# Reviewing a minibinder against an Acidobacteriota histidine kinase domain-containing protein

Target sequence: MGELTASLAHEVNQPIAAAVTDANTCLRWLAGDTPNIEEARAAAMRIVKDAKRAAEIIGRTRLLFKKGIRERELVDVNEVIREMIVLLNSEATRYSVSIWTELAADLPQVMGDRVQLQQVIMNLIMNAIDAMKDVGGRRELAIKSKPAEDETLWFRSAIQG

Starting binder sequence: QKNKKKKYIVIEITATPTVEVDDDDGSGVLVVVRQSQRLTLPFDDGVDVIIFYSVEIKVKKKQ

Here is the predicted structure of the unmutated complex.
């Protein structure tokens, strides 16, 4: 536990130190008698990139920290979905993605690896946002949950005959 | 032996970007499925989580 925490602190500190260095570079380009705006802007963009990397490490670390205590537990699937939406709300907003949900109220709880489910749902929501970044117009992400007793229900919908 | 019905939780994640186009004589909405995926996550108590992921691009004519 202590070695993991120290490694985590080191990994987070690296992009923060880079951001400080880039901020000082940005300030130097702005300080002279003839400021170099293009170099200052480039340094500022590196600050943004470094800050995003630090935030990504922190987000992954929260999930890895739970992974280090791997227990089977009762999992509320809708709760995991809501947590991932909250976590990714700022990313969705940045790219003007509207998220809406239709979560069934009567889902059974499941026993298993909550961290795995979190990781899968987070990755899929991120992939969905990424897929819409380059497309103009409206961007909608729908997340629905429902119980089912037969895995072939989607086969019946696909066979419209 | 008794018939054991497997229970599932279905999660559908659908990304739907909509693009409007100018002055097209085409009518209606065109939907192009760009990606689709099905994932199954087994859990211990006989309930599997099935996730359907898709990206569906809708093309609509501007009014």
């Amino acid at each position: 536990m202590g070695e993991l925490t120290a490694s985590l602190a080191h990994e987070v500190n690296q992009p923060i130190a880079a951001a400080v260095t880039d901020a000082n570079t940005c300030l130097r380009w702005l300080a002279g008698d003839t400021p170099n705006i293009e170099e200052a802007r480039a340094a500022a963009m590196r600050i943004v990139k470094d800050a995003k990397r630090a935030a990504e490490i922190i987000g992954r670390t929260r999930l890895l920290f739970k992974k280090g205590i791997r227990e089977r537990e009762l999992v509320d699937v809708n709760e995991v979905i809501r947590e991932m939406i909250v976590l990714l709300n700022s990313e969705a907003t940045r790219y003007s993605v509207s998220i809406w949900t239709e979560l069934a109220a009567d889902l059974p709880q499941v026993m298993g690896d909550r961290v795995q489910l979190q990781q899968v749902i987070m990755n899929l929501i991120m992939n969905a946002i990424d897929a819409m970044k380059d497309v103009g117009g409206r961007r909608e992400l729908a997340i629905k949950s429902k119980p089912a007793e037969d895995e072939t229900l989607w086969f019946r919908s696909a066979i419209q005959g | 032996q008794k018939n054991k019905k497997k229970k599932y939780i279905v999660i559908e994640i659908t990304a739907t970007p909509t693009v409007e186009v100018d002055d097209d004589d085409g009518s209606g909405v065109l939907v192009v499925v760009r990606q689709s995926q099905r994932l199954t996550l087994p859990f211990d108590d006989g309930v599997d989580v099935i996730i359907f992921y898709s990206v569906e691009i809708k093309v609509k004519k501007k009014q």

All structures and outcomes here are computed predictions, and none has been confirmed by experiment.

## The paired strand and neighbouring helices

Trial 1 combines A15Y, T16E, R38T and Y53Q, and comes out far behind the starting design in the prediction. The model cannot place the variant reliably. Originally, binder Ala15 and Tyr53 both rest against target Ala128, Thr16 pairs its backbone with target Glu140, and Arg38 forms a salt bridge with target Glu151. Changing both residues at Ala128 may disrupt their fit, but no mutation is isolated. The starting design remains the baseline.

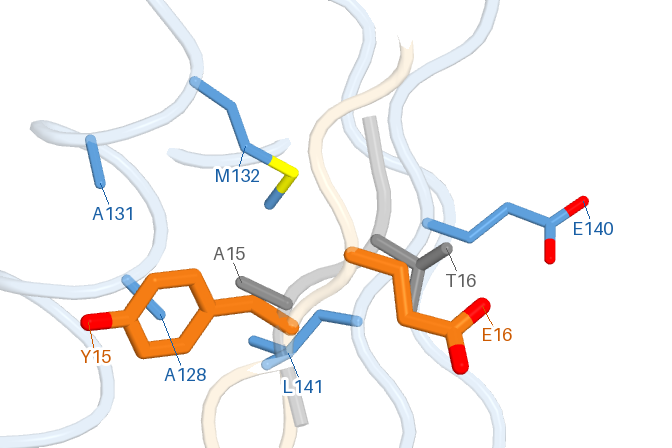
A15Y and T16E overlaid on the earlier pose near target Ala128, Met132 and Glu140, with old side chains gray, new ones orange and target residues blue. Dashes in these pictures mark polar contacts in a single prediction; the description keeps to bonds found in a majority of the models.

Trial 2 makes V10I, and the predicted effect is neutral. This position in the binder's first strand keeps its backbone hydrogen bond to target Lys146, while its packing moves from Lys146 to Ala148. Both side chains are beta-branched and suit a strand. Valine stays.

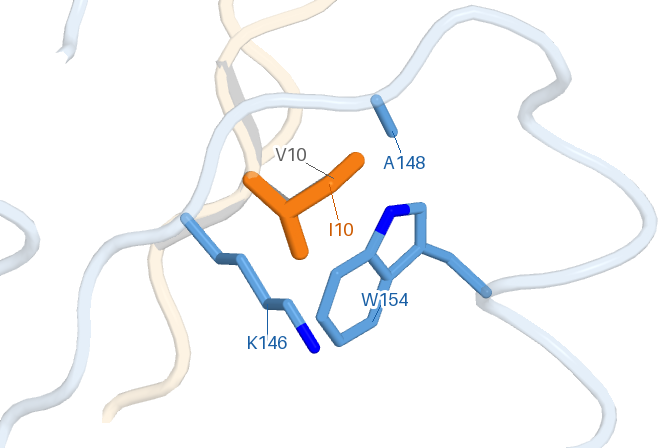
V10I with target Lys146, Ala148 and Trp154.

With T18D, trial 3 is less likely to bind, by the model. The backbone bond to target Arg138 survives, and the aspartate lies against that arginine without forming a salt bridge. The contacts do not explain the decline, though threonine's greater preference for strands might. Thr18 is retained.

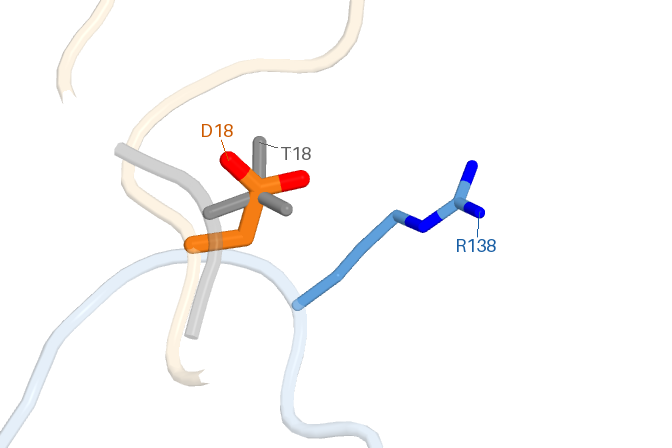
T18D beside target Arg138.

## The binder loop and the sheet

Trial 4 introduces D45N, which comes out ahead in the prediction. In this binder loop, aspartate packs against target Val110 and Met111 and hydrogen-bonds to the Met111 backbone. Asparagine does the same and also bonds to the backbone of target Gln109, while binder Val47 gains contact with target Pro108. An amide can donate hydrogen bonds where a carboxylate cannot, which probably suits this stretch of backbone. D45N joins the baseline.

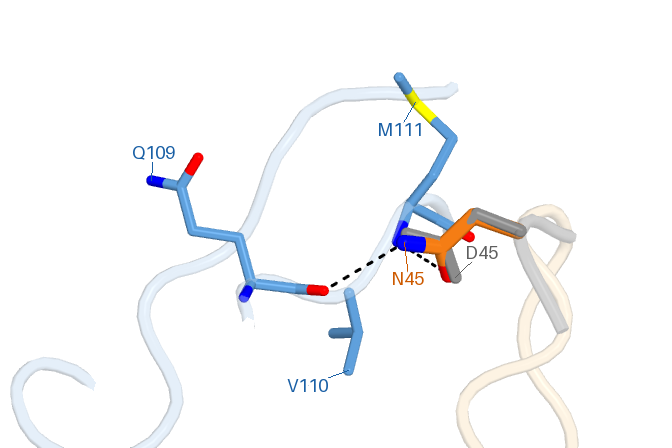
D45N with target Gln109, Val110 and Met111.

V10I returns in trial 5, and the prediction is again level with the baseline. Isoleucine preserves the backbone bond and packing at target Lys146 and extends to Ala148. The extra reach brings no evident benefit, so it is not adopted.

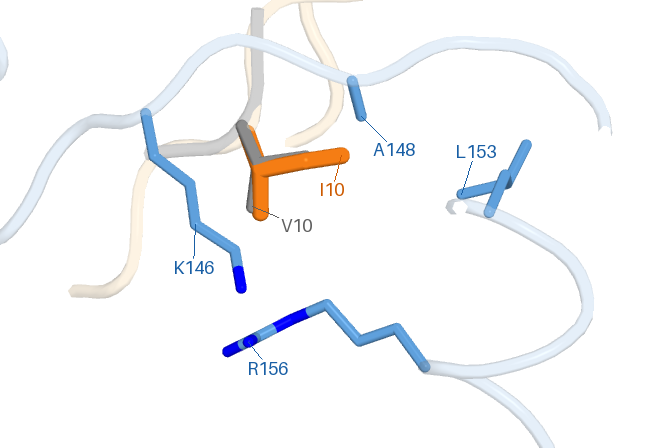
V10I among target Lys146, Ala148, Leu153 and Arg156.

For trial 6, with K7A, I11R, I51L and Y53H, the predicted effect is strongly negative. No dependable pose emerges. In the baseline, binder Lys7 only grazes target Ala148, but Ile11 sits against target Val77 and Ile81, and Ile51 and Tyr53 cover target Leu124. Putting a charged arginine against nonpolar helix residues is one plausible cause, and shrinking Tyr53 is another. The set is discarded.

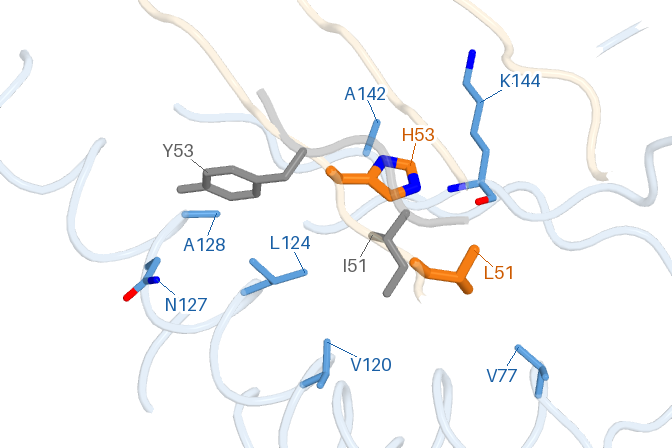
Y53H and I51L overlaid on the earlier pose near target Leu124, Asn127 and Ala128.

Trial 7 brings together E12D, T18W, N45M and F52Q, and is much less likely to bind, by the model. The binder shifts position. Its Asp12 lacks the former salt bridge to target Lys146, and Met45 trades the amide's hydrogen bonds for a backbone bond and wider packing that reaches target Phe65 and Leu117. Binder Trp18 lies against target Arg138, and Gln52 finds target Trp154. Meanwhile, binder Leu41 loses target Val120, and Phe43 loses target Val110 and Gly112. The new contacts apparently do not compensate, and the baseline stands.

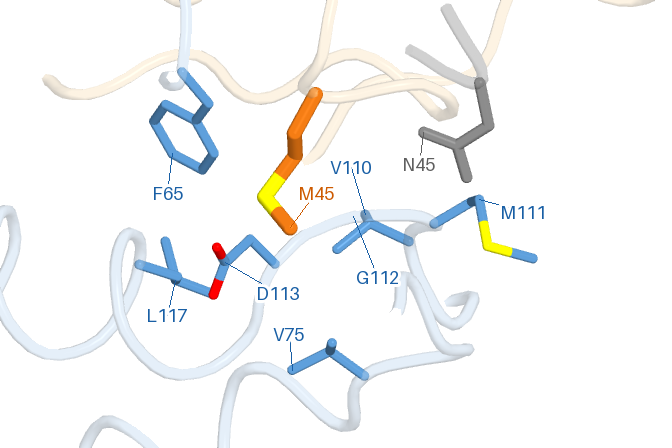
N45M near target Phe65, Val110, Met111 and Leu117, with the old binder overlaid on the new pose.

## The helix face and the target's Lys144 to Ala158 stretch

L39Y, V49Y, F52M and Y53K make up trial 8, which falls far behind in the prediction. The model settles on no trustworthy arrangement. Binder Leu39 and Tyr53 previously meet target Leu124, Val49 skims target Val77 and Val110, and Phe52 has no consistent partner. The new tyrosines may crowd this face, and lysine brings charge to a largely nonpolar patch. As in trials 1 and 6, replacing Tyr53 accompanies loss of the pose, though never as a lone change. Nothing is kept.

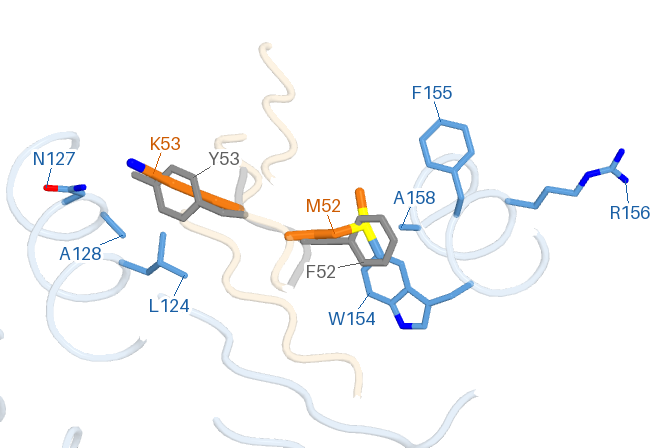
Y53K and F52M near target Leu124, Asn127, Ala128 and Trp154.

Trial 9 tests E12I alone, with no appreciable predicted effect. The salt bridge to target Lys146 disappears while the backbone bond to Lys144 holds, and binder Lys60 no longer sits near the like-charged target Arg138. The bridge therefore seems dispensable, but the baseline keeps Glu12.

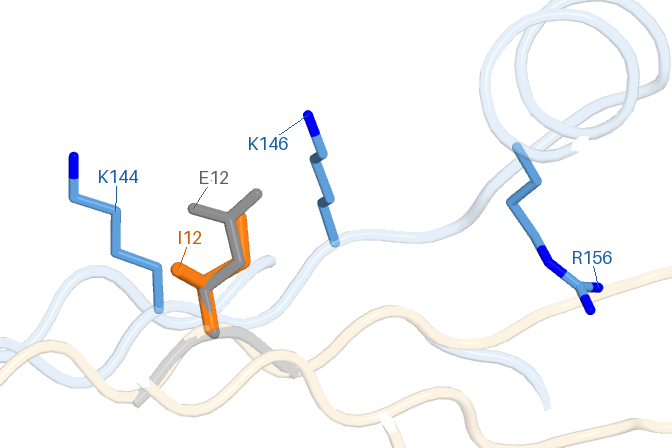
E12I with target Lys144, Lys146 and Arg156.

Trial 10 combines V10I, E12I, P17T and E56Q, and is more likely to bind, by the model. Binder Ile10 now packs against target Ala148 and Trp154, and Ile12 against target Ala158, both keeping their backbone bonds. Where Pro17 touched target Met132 and Val135, Thr17 touches Val135 and Gly137. Binder Ile57 also reaches Val135, while Tyr53 gives up target Asn127. Position 56 has no lasting contact before or after.

Since V10I and E12I were each neutral alone, the gain may come from their joint nonpolar surface, from the other mutations, or from both. All four enter the baseline.

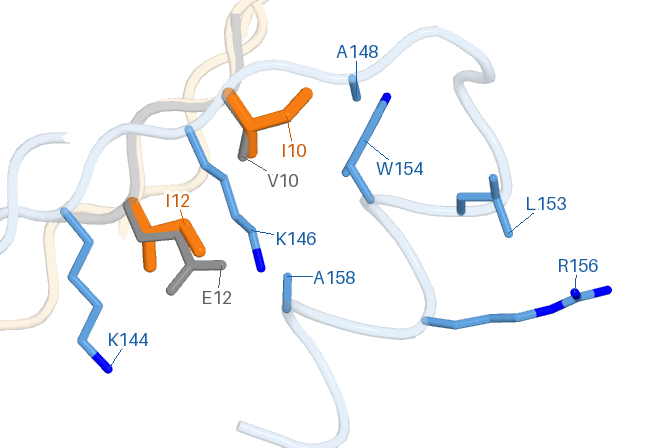
V10I and E12I with target Lys146, Ala148, Trp154 and Ala158.

F52Y, in trial 11, neither gains nor loses ground in the prediction. In this baseline, Phe52 on the binder's third strand packs against target Trp154 and Ala158. Tyrosine keeps Trp154, but both it and binder Ile12 lose Ala158, suggesting that this small contact matters little. Phenylalanine stays.

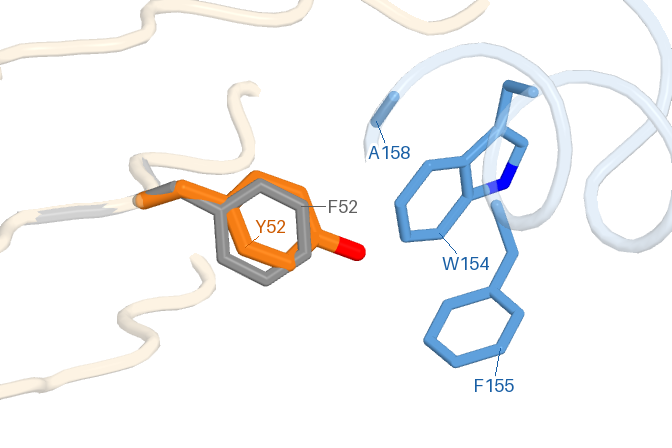
F52Y with target Trp154, Phe155 and Ala158.

Trial 12 applies I10H, I11M, V47A and F52V, and the predicted effect is large and negative. The pose shifts. Binder His10 gains a hydrogen bond to the backbone of target Asp150 but loses Trp154, as does Val52. Met11 exchanges target Val77 for Ile121, and Ala47 leaves target Pro108 and Val110 for Ile69. Trimming nonpolar side chains at separate patches may unseat the binder, although their individual costs are unknown. The baseline is unchanged.

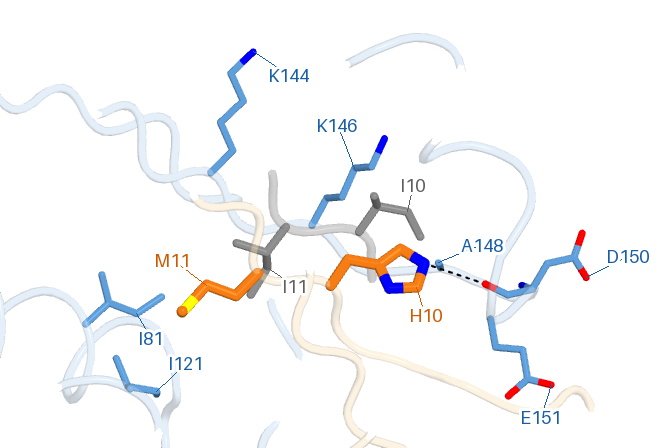
I10H and I11M near target Ile81, Ile121, Lys146 and Asp150, with the old binder overlaid on the new pose.

## The nonpolar face of the first strand

With A15V, E20K, V47M and F52I, trial 13 comes out far behind in the prediction. Binder Val15 adds target Leu141 to alanine's partners, Ala128 and Met132. Met47 keeps the same neighbours, Ile52 holds target Trp154 but not Ala158, and position 20 remains without a steady partner. Binder Ile50 and Ile57 lose target Trp154 and Val135, respectively. Crowding at position 15 is possible, but these modest changes hardly explain so large a drop. None is adopted.

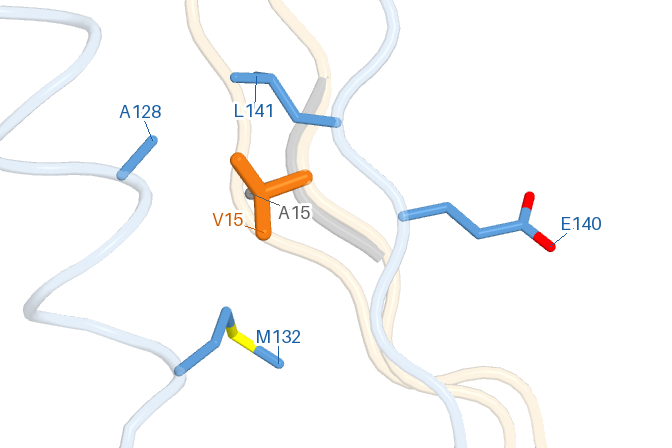
A15V with target Ala128, Met132 and Leu141.

Trial 14 carries I9K, I11V, T17V and D44N, and is far less likely to bind, by the model. Its placement is too uncertain to read. In the baseline, binder Ile9 nestles against target Val77, Leu107 and Pro108, an unpromising setting for lysine's charge. Valine also shortens the side chain facing target Val77 and Ile81, T17V removes a hydroxyl beside target Gly137, and D44N removes the charge that pairs with target Arg72. Any of these could contribute, and all are dropped.

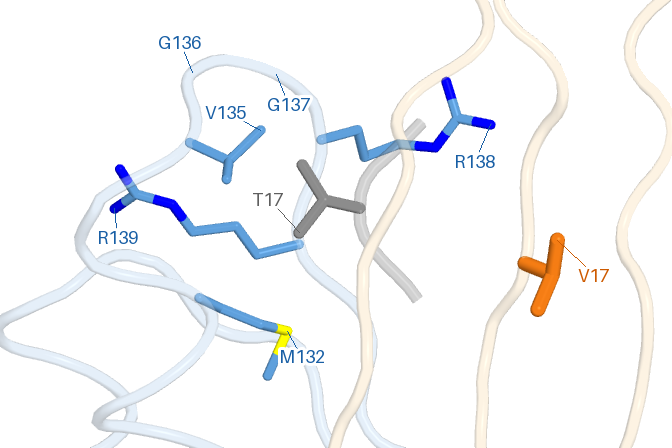
T17V overlaid on the earlier pose near target Met132, Val135 and Gly137.

The mutations of trial 15 are K5L, I13S, R34L and V55Y, and their predicted effect is sharply negative. Again there is no credible pose. Leucine cannot make binder Lys5's salt bridge to target Glu149, and serine is a small, polar substitute for Ile13 against target Leu124 and Ile143. Tyrosine may be too bulky where Val55 meets target Ala131, while Arg34 has no stable contact to lose. The baseline holds.

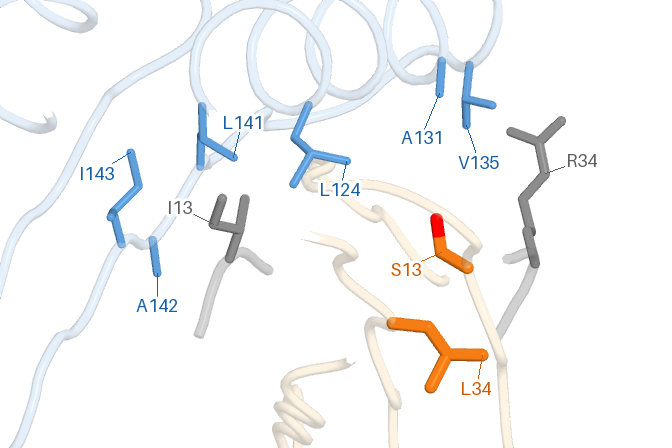
I13S and R34L overlaid on the earlier pose near target Leu124, Val135 and Ile143.

Trial 16, with I12W, A15Y, T16N and T18Q, trails the baseline in the prediction. The backbone pairing persists. Binder Trp12 swaps target Ala158 for Lys144, Lys146 and Ser157, and Tyr15 extends to target Ile129 and Arg139. However, Gln18 stops packing against target Arg138, and binder Val55 loses target Ala131. Added bulk may push the neighbouring strand away, and losing both threonines may weaken the paired strand. The variant is set aside.

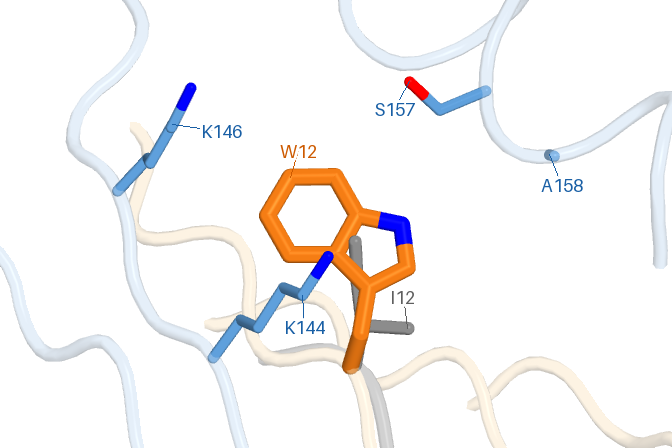
I12W with target Lys144, Lys146, Ser157 and Ala158.

## The second strand and adjoining loop

Q37R leaves the prediction essentially unchanged in trial 17. Gln37, on the binder's second strand, only brushes target Leu124, and arginine finds no regular partner. The position appears peripheral, and glutamine remains.

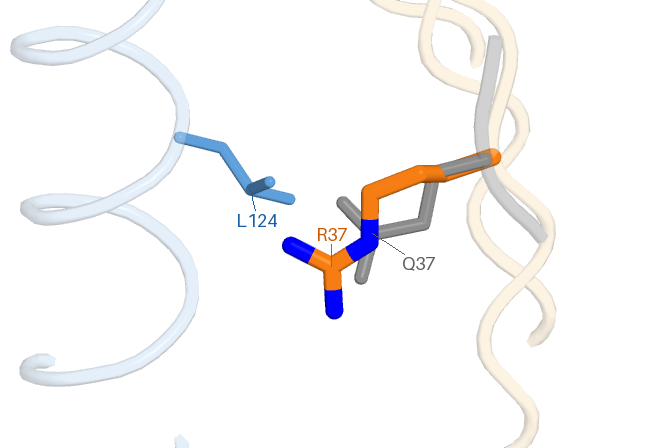
Q37R near target Leu124.

Trial 18 makes I12T, T17P, L39F and D44P, and the predicted effect is negative. Binder Pro44 loses the salt bridge to target Arg72 and the backbone bond to Met111, consistent with proline having neither a charge nor a backbone NH. Thr12 loses target Ala158, Pro17 returns to target Met132 and Val135, and Phe39 stays on target Leu124. Binder Tyr53 regains target Asn127, but Arg38 and Ile50 lose target Trp154. The loop changes are a plausible cause, though not isolated, and nothing carries forward.

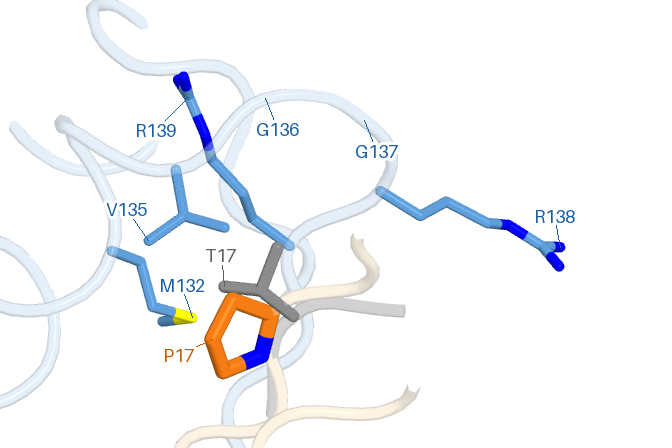
T17P near target Met132, Val135 and Gly137.

Trial 19 combines K6R, I12V, T16S and F43Q, and is less likely to bind, by the model. Binder Phe43 spans target Val110, Met111, Gly112 and Leu117, whereas glutamine retains only Val110. Binder Val12 loses target Ala158, Ser16 keeps its backbone bond, and Arg6 stays marginal. Losing the aromatic ring seems the likeliest cause, without a single mutation to confirm it. The baseline is retained.

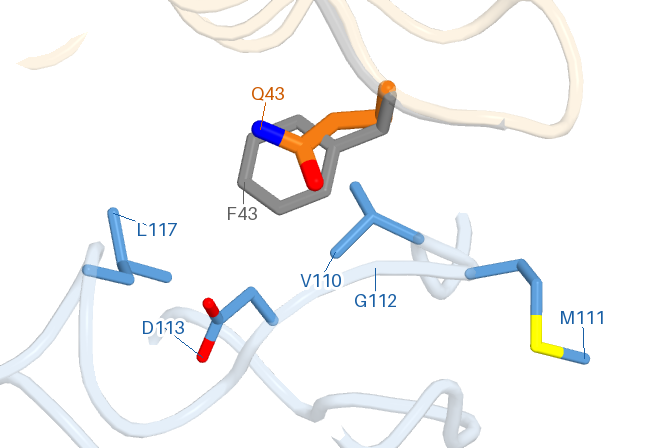
F43Q with target Val110, Met111, Gly112 and Leu117.

## What the target wants from a binder

The best design comes from trial 10 and carries V10I, E12I, P17T, D45N and E56Q. It comes out ahead of the start in the prediction, with a confidently modelled interface.

Final binder sequence: QKNKKKKYIIIIITATTTVEVDDDDGSGVLVVVRQSQRLTLPFDNGVDVIIFYSVQIKVKKKQ

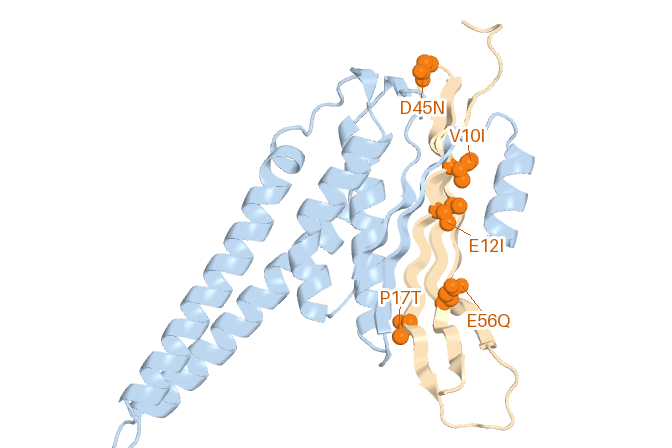
The final complex, with the target pale blue, the binder pale orange and side chains that differ from the start as orange spheres.

The predictions favor a binder strand whose even positions from 8 to 18 pair with the target backbone from Ala148 back to Arg138. Beta-branched residues suit it, with Thr18 preferred to aspartate. Isoleucine fits at 10 and 12, where binder Phe52 joins them in covering target Trp154 and Ala158. A salt bridge from position 12 appears optional.

On the helix side, they favor nonpolar packing: binder Ile9 and Ile11 at target Val77, and Ile13, Leu39, Ile51 and Tyr53 around target Leu124. Small side chains at 15 and 55 appear to suit target Ala128 and Ala131. Near target Gln109 to Gly112, they favor an aromatic residue at 43, aspartate at 44 reaching to target Arg72, and asparagine at 45, the only improvement traced to one mutation.

The predictions argue against charged or small polar residues on the nonpolar face, extra bulk at 15 or 55, proline at 44 and replacing Tyr53. These cautions come from combined mutations, so each remains an inference.